# Designing a nanobody against JoomaDRAFT_3351

The target is the nucleoid-associated protein JoomaDRAFT_3351 from Galbibacter, or possibly one domain of it.

Target sequence: MFGDLMGMMGKLKETQQKIEETKKRLDTITVSEESADKLLSITMTANRELKSLEINDELLQDKEQLEDYLVLHINKAIEQATKINEAELGAVAKEGMPNIPGMDMFK

Starting nanobody (VHH) sequence: QVQLVESGGGLVQAGDSLTLSCAASGRTSSISTMGWFRQHPGKEREFVASIFRIGDLEYYADSVKGRFTISRDDVKNMVYLQMNSLKPEDTAVYYCAAITSLQWSTSPSNYNYWGQGTQVTVSS

Computed backbone of the complex, before any changes:
């Protein structure tokens, strides 16, 4: 009983450390979303920190179009970055859980 | 140090289905993202679909959502593109591509490795 608790606590500490390391590693994973016409490209980290915008001069001629493109493509990039963020952290959290029936529910 | 080979292209009729395959070899463990791009005659390559290794996260161009499905077989180092409800505008050379850095992207400029392409022709 006491030894099982100590073993479980040790695994939880390792999992916490891996989660913290993964949060830092997510800053090195980049997500780039480009509009289909290639007039706008957005790059951010998997922690959703915007790194760059590449705007074709054609978009600069129409302010409303540029604003619509930014909203659409930044949100698409945020969505994908969030999915990657959650998948990376979820994989680490699942690794630290005991292998018992029903654990597959965390996929 | 990654090699990609596409197969499965051909001539089909509008409404038909077709499955493309991409075999990866070499240092495949370094691949973070696999993608499909296509090139219409006289046009630049355009993004079709991608799959990110962690979580097998799928992403699709708006023009193919609901019709195309990307999938991966990690054991065989294969990526597939199931193309349903094909239209004449899907006619293009389809390229498999890979990113070996920790990146996800819809831009062809971020992909390190490319196959030679496979022709898909959809007649009306």
């Amino acid at each position: 009983m006491f030894g099982d608790l100590m073993g479980m606590m040790g695994k939880l500490k390792e999992t916490q450390q891996k989660i913290e390391e993964t949060k830092k590693r997510l800053d090195t994973i980049t997500v780039s979303e480009e509009s289909a016409d290639k007039l706008l490209s957005i790059t951010m980290t998997a922690n959703r920190e915007l790194k760059s915008l590449e705007i074709n001069d054609e978009l600069l001629q129409d302010k409303e179009q540029l604003e619509d493109y930014l909203v659409l493509h930044i949100n698409k990039a945020i969505e994908q970055a969030t999915k990657i963020n959650e998948a990376e952290l979820g994989a680490v959290a699942k690794e630290g859980m005991p292998n018992i029936p029903g654990m597959d529910m965390f996929k | 140090q990654v090699q990609l080979v596409e197969s499965g292209g051909g001539l089909v009729q509008a409404g038909d289905s077709l499955t493309l395959s991409c075999a990866a070899s070499g240092r495949t463990s370094s691949i973070s993202t696999m993608g499909w791009f296509r090139q219409h005659p006289g046009k630049e390559r355009e993004f079709v679909a991608s799959i990110f290794r962690i979580g097998d996260l799928e992403y699709y161009a708006d023009s193919v959502k609901g019709r195309f499905t990307i999938s991966r077989d990690d054991v065989k180092n294969m990526v597939y593109l199931q193309m349903n409800s094909l239209k004449p505008e899907d006619t293009a050379v389809y390229y498999c591509a890979a990113i070996t850095s920790l990146q996800w992207s819809t831009s062809p400029s971020n992909y390190n490795y490319w196959g030679q392409g496979t022709q898909v022709t959809v007649s009306s």

The site combines a strand, target Thr30 to Glu34, with a helical face that includes Lys76, Gln80, Lys83, Ile84, Ala87 and Glu88. The binder's CDR3 runs along the strand, CDR2 covers the helix, and framework residues reach target Lys38 and Lys76. Numbering is sequential along each chain and follows no antibody scheme.

All structures and binding outcomes here are computed, and none has been measured. Each trial makes a substitution in the running best, which is initially the starting design.

## Trial 1: S105D

Binder Ser105, in CDR3, only grazes target Ser32. What is the expected binding outcome of S105D?

Probably much diminished binding, so the starting design stays. The variant has no reliable pose from which to read contacts. A larger, charged side chain may disturb the neighboring binder Trp104 and Thr106, whose backbones pair with the target strand.

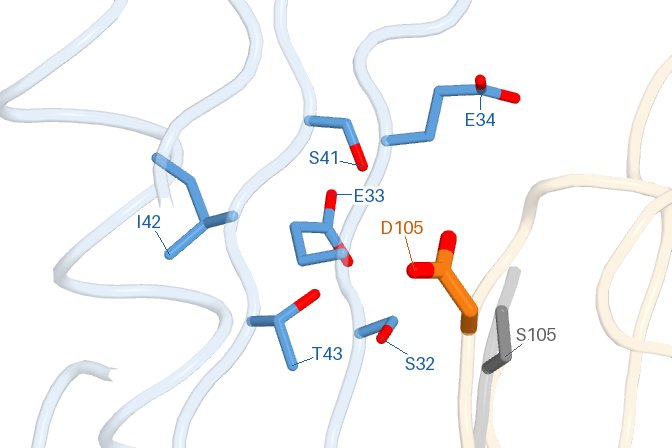
S105D is overlaid on the earlier pose near target Ser32, Glu33 and Glu34, with the old side chain gray, the new one orange and target residues blue. Only one of the repeated predictions is pictured each time, with dashes for its possible hydrogen bonds; the discussion ignores those that don't recur across predictions.

## Trial 2: G55F

Binder Gly55, in CDR2, makes marginal contact with target Ala87. Is G55F positive, negative or null for affinity?

Strongly negative, by prediction, and it is dropped. The variant cannot be placed on the target with confidence. The ring may lack room, or the loop may need a backbone shape that glycine adopts most easily.

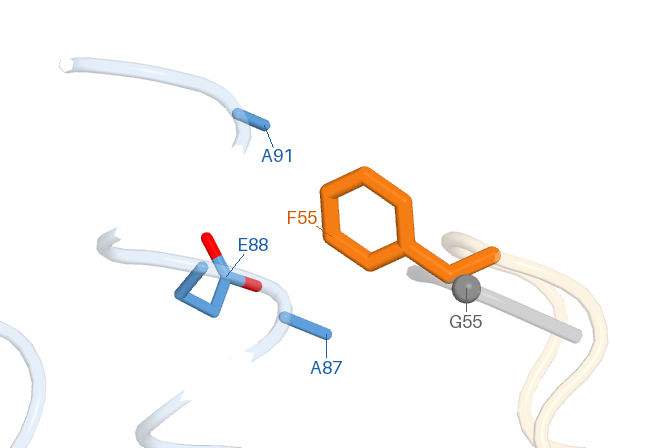
G55F is shown with target Ala87, Glu88 and Ala91.

## Trial 3: L57I

Binder Leu57, in CDR2, rests against target Lys83, Ile84 and Ala87. Is L57I a neutral change for binding?

No, it is predicted to be beneficial, and it joins the running best. Ile57 keeps Lys83 and Ile84 but leaves Ala87, while binder Ser107 loses touch with target Glu34. The side chain remains hydrophobic, and these lost contacts do not explain the gain.

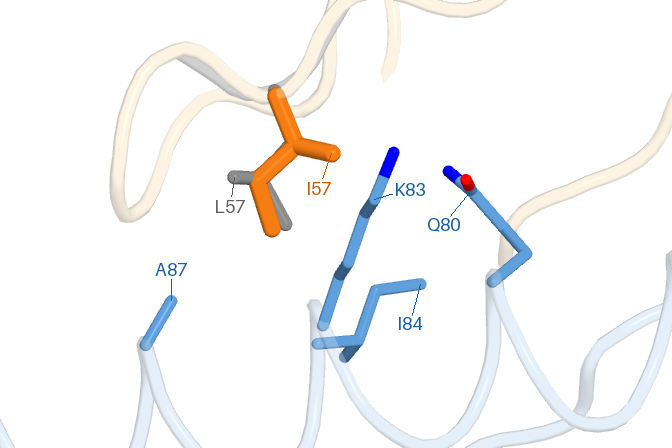
L57I is shown with target Gln80, Lys83, Ile84 and Ala87.

## Trial 4: G55N

Binder Gly55 still lies at the edge of target Ala87. Is the binder with G55N expected to be weaker or stronger?

Much weaker in the model, so glycine stays. No dependable pose emerges. Since polar asparagine fares as poorly as phenylalanine, the difficulty may be having a side chain here at all.

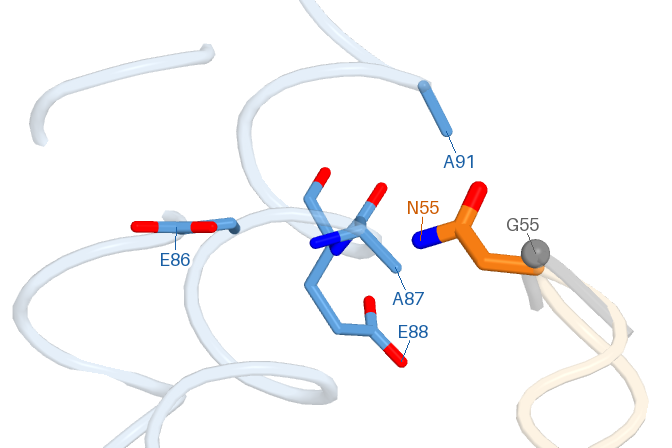
G55N is overlaid on the earlier pose near target Ala87, Glu88 and Ala91.

## Trial 5: Y59W

Binder Tyr59, in CDR2, hydrogen-bonds to target Glu33 and leans on Gln80. Does Y59W improve binding?

No, it is a large predicted regression, and tyrosine stays. Trp59 spreads over target Lys76, Glu79, Gln80 and Lys83 but gives up the Glu33 bond. Binder Gln103 and Ser107 gain hydrogen bonds to target Ser32 and Glu34, while binder Ile54 loses its packing on Ala87 and Trp104 its packing on Ser32. The wider contact apparently cannot make up for what is lost.

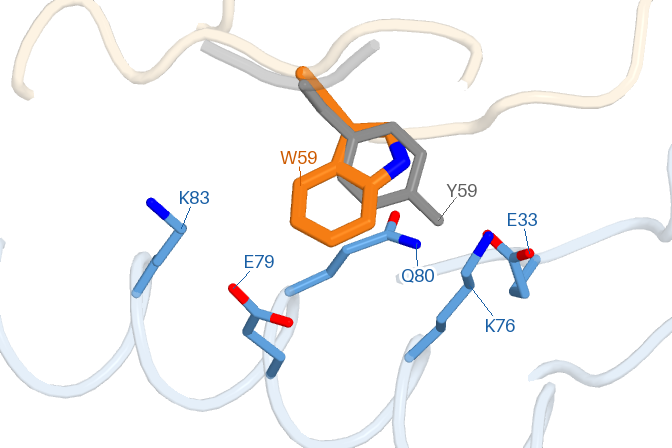
Y59W is shown with target Glu33, Lys76, Glu79, Gln80 and Lys83.

## Trial 6: F52H

Binder Phe52, in CDR2, sits against target Ile84. True or false: the F52H variant and the running best bind about equally?

False; the variant is predicted to bind worse and is set aside. His52 still touches Ile84 and adds a hydrogen bond to target Glu88. A smaller, polar ring is probably a poorer partner for isoleucine, even with that bond.

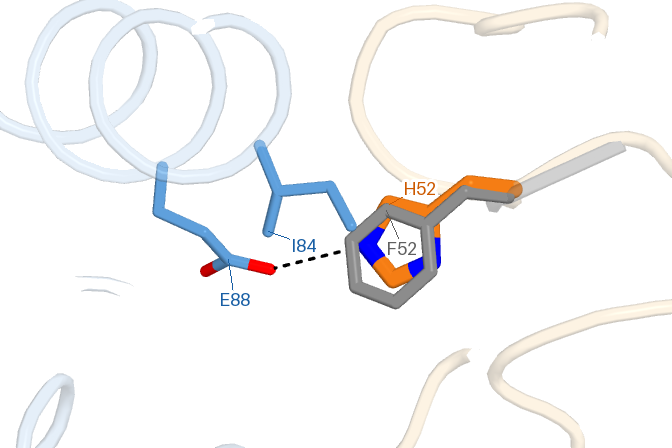
F52H is shown with target Ile84 and Glu88.

## Trial 7: S105R

Binder Ser105 lightly brushes target Ser32. What should S105R do to binding?

It probably diminishes binding greatly, and the running best stands. The variant's placement is uncertain. With both charges faring badly, size looks a likelier problem than the sign of the charge.

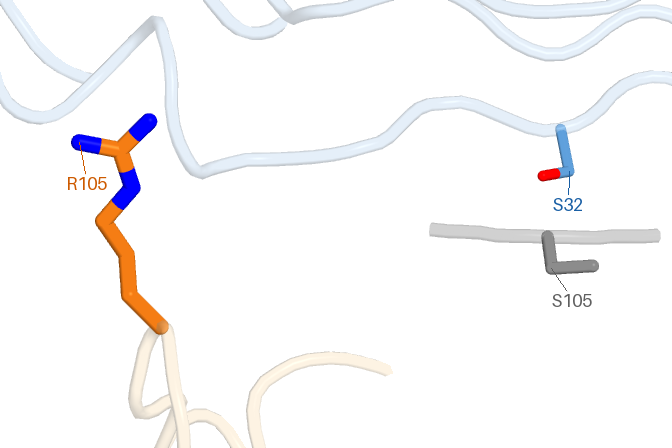
S105R is overlaid on the earlier pose beside target Ser32.

## Trial 8: S105H

The same binder serine, barely in reach of target Ser32, now becomes histidine. Does S105H rate as positive, negative or null for affinity?

Most likely very negative, so serine remains. The model again offers no trustworthy pose. Histidine is largely uncharged, which supports the idea that bulk is the obstacle.

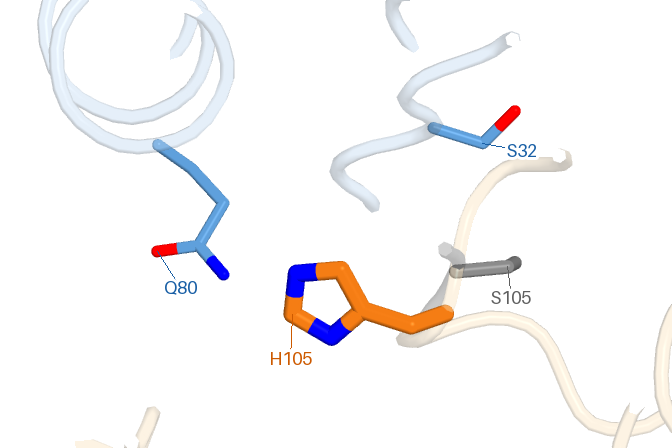
S105H is overlaid on the earlier pose near target Ser32 and Gln80.

## Trial 9: I54T

Binder Ile54, in CDR2, lies against target Ala87 and Glu88. Is I54T neutral as far as binding goes?

No, it is computed to be beneficial and is carried forward with L57I. Thr54 keeps both contacts and adds a hydrogen bond to Glu88. Threonine branches as isoleucine does, so it plausibly preserves the fit while offering the carboxylate a hydroxyl.

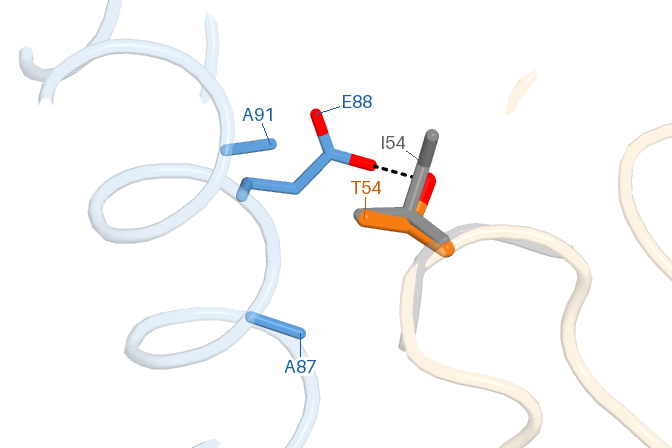
I54T is shown with target Ala87, Glu88 and Ala91.

## Trial 10: L102P

In the running best, binder Leu102 of CDR3 packs against target Ile29. Is the binder with L102P weaker or stronger?

Stronger, by prediction, and L102P is kept alongside I54T and L57I. Pro102 holds on to Ile29 and restores a backbone hydrogen bond with target Thr30 that the starting design had. Binder Gln103 also settles against Thr30. Proline restricts the backbone and may hold the loop in a shape suited to pairing with the strand.

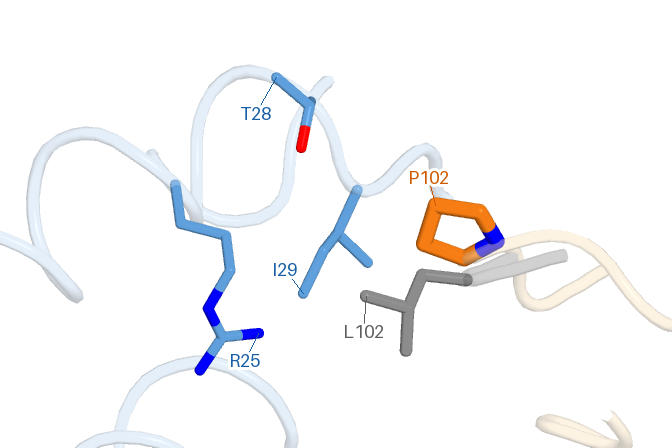
L102P is shown with target Arg25, Thr28 and Ile29.

## Trial 11: Y59V

Binder Tyr59 links target Glu33 on the strand with Gln80 on the helix. Is Y59V an improvement in binding?

No, the model shows a large regression, and it is discarded. Val59 scarcely reaches Gln80, the Glu33 bond disappears, and binder Trp104 loses its packing on target Ser32. Tryptophan gives up these last two contacts as well, suggesting that tyrosine's reach and hydroxyl matter more than size alone.

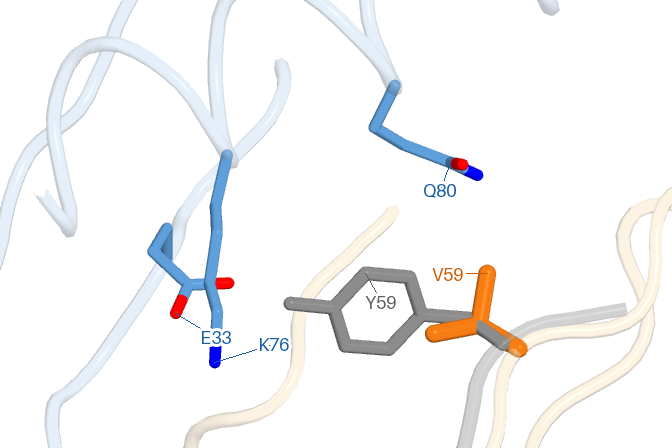
Y59V is shown with target Glu33, Lys76 and Gln80.

## Trial 12: F52L

Binder Phe52 covers target Ile84. Is it true that the F52L variant binds about as well as the running best?

No; it is predicted to bind far worse, so phenylalanine stays. No convincing pose is found. Leucine is hydrophobic yet suffers a larger setback than histidine did, which suggests that a flat ring matters here.

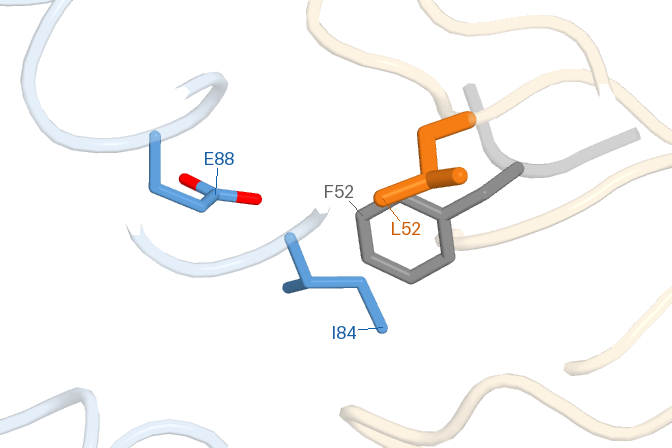
F52L is shown with target Ile84 and Glu88.

## Trial 13: S105H

Binder Ser105, with its faint contact to target Ser32, changes to histidine again, now in a design carrying Thr54 and Pro102. What binding outcome is expected?

Probably much diminished binding, and the running best is unchanged. This time there is a pose, in which His105 packs against Ser32 and hydrogen-bonds to it. However, binder Pro102 loses its backbone bond with target Thr30. Accommodating the ring may pull CDR3 out of its pairing with the strand.

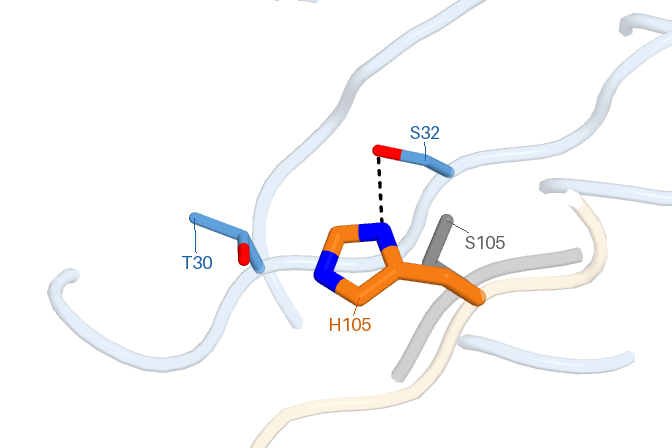
S105H is shown with target Thr30 and Ser32.

## Trial 14: S105K

Binder Ser105 still just skims target Ser32. Is S105K positive, negative or null for affinity?

Sharply negative, most likely, and it is not kept. The variant has no well-defined pose. Even flexible lysine seems too large for this position.

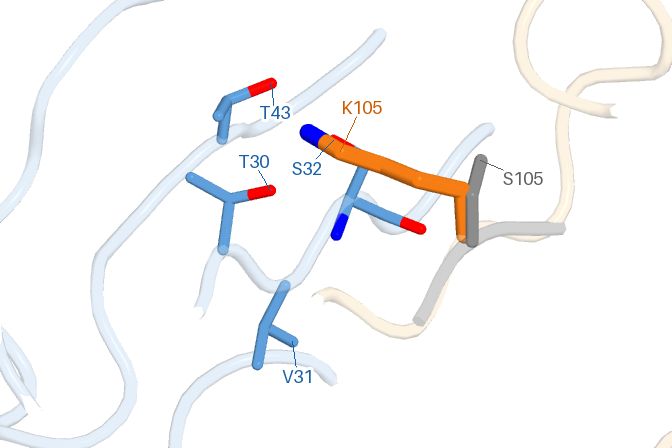
S105K is overlaid on the earlier pose near target Thr30, Val31, Ser32 and Thr43.

## Trial 15: I57L

Binder Ile57 contacts target Lys83 and Ile84, and I57L returns it to the starting residue. Is this a neutral change?

Yes, predicted binding is about the same, and the running best keeps isoleucine. Leu57 retains both contacts and regains target Ala87. Isoleucine's earlier advantage may therefore depend on the surrounding sequence, which now includes Thr54 and Pro102.

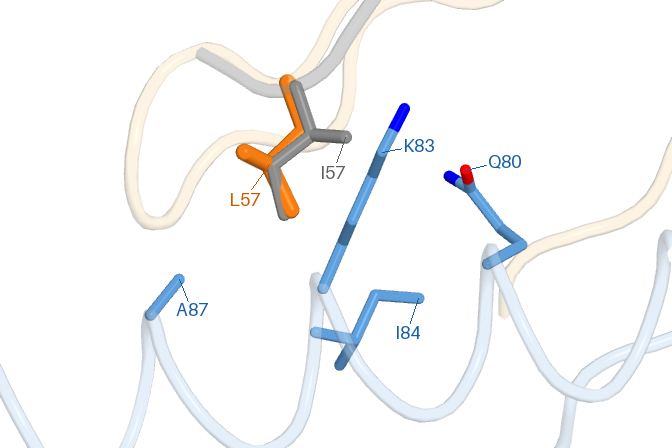
I57L is shown with target Gln80, Lys83, Ile84 and Ala87.

## Trial 16: F52V

Binder Phe52 presses its ring against target Ile84. Does F52V make the binder weaker or stronger?

Far weaker, by prediction, so it is dropped. The model cannot settle on a pose. Valine is short and, like leucine, probably cannot replace the ring's broad surface.

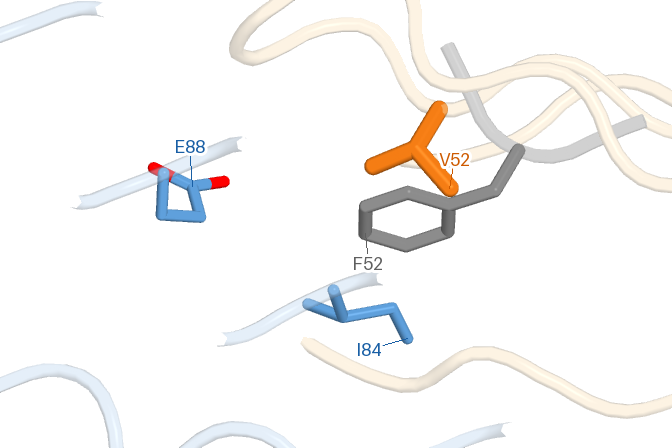
F52V is shown with target Ile84 and Glu88.

## The final design

The overall best carries I54T+L57I+L102P. It is predicted to bind far better than the starting design, and its interface is modelled with confidence.

Final sequence: QVQLVESGGGLVQAGDSLTLSCAASGRTSSISTMGWFRQHPGKEREFVASIFRTGDIEYYADSVKGRFTISRDDVKNMVYLQMNSLKPEDTAVYYCAAITSPQWSTSPSNYNYWGQGTQVTVSS

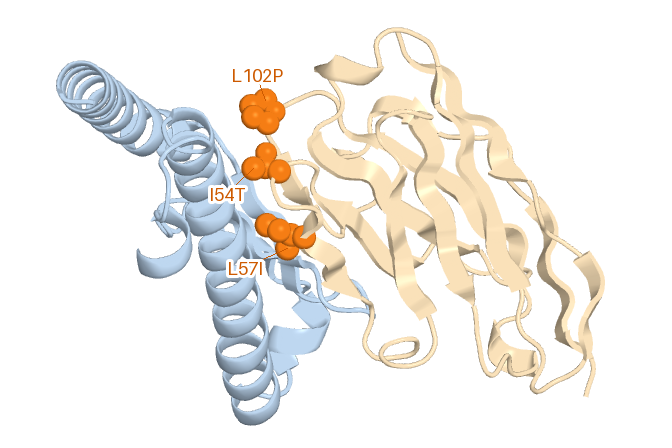
The final complex shows the target in pale blue and the binder in pale orange, with side chains that differ from the start as orange spheres.

## What this target wants from a binder

Along the target strand, the predictions favor backbone pairing by binder Pro102, Trp104 and Thr106, with proline preferred to leucine at 102. Trp104 also reaches target Gln80 and Ile84, tying strand to helix. It was never varied, nor were the framework contacts of binder Glu44 and Arg45 with target Lys38, or the salt bridge from binder Asp62 to target Lys76.

On the helix, they favor phenylalanine at binder position 52 against target Ile84, threonine at 54 to bond with Glu88, and isoleucine or leucine at 57 against Lys83 and Ile84. At 59 they favor tyrosine, which spans target Gln80 and Glu33.

They argue against enlarging binder Gly55 or Ser105, although both hardly touch the target. They also disfavor adding a hydrogen bond at the expense of existing packing or backbone pairing, as histidine appears to do at 52 and 105.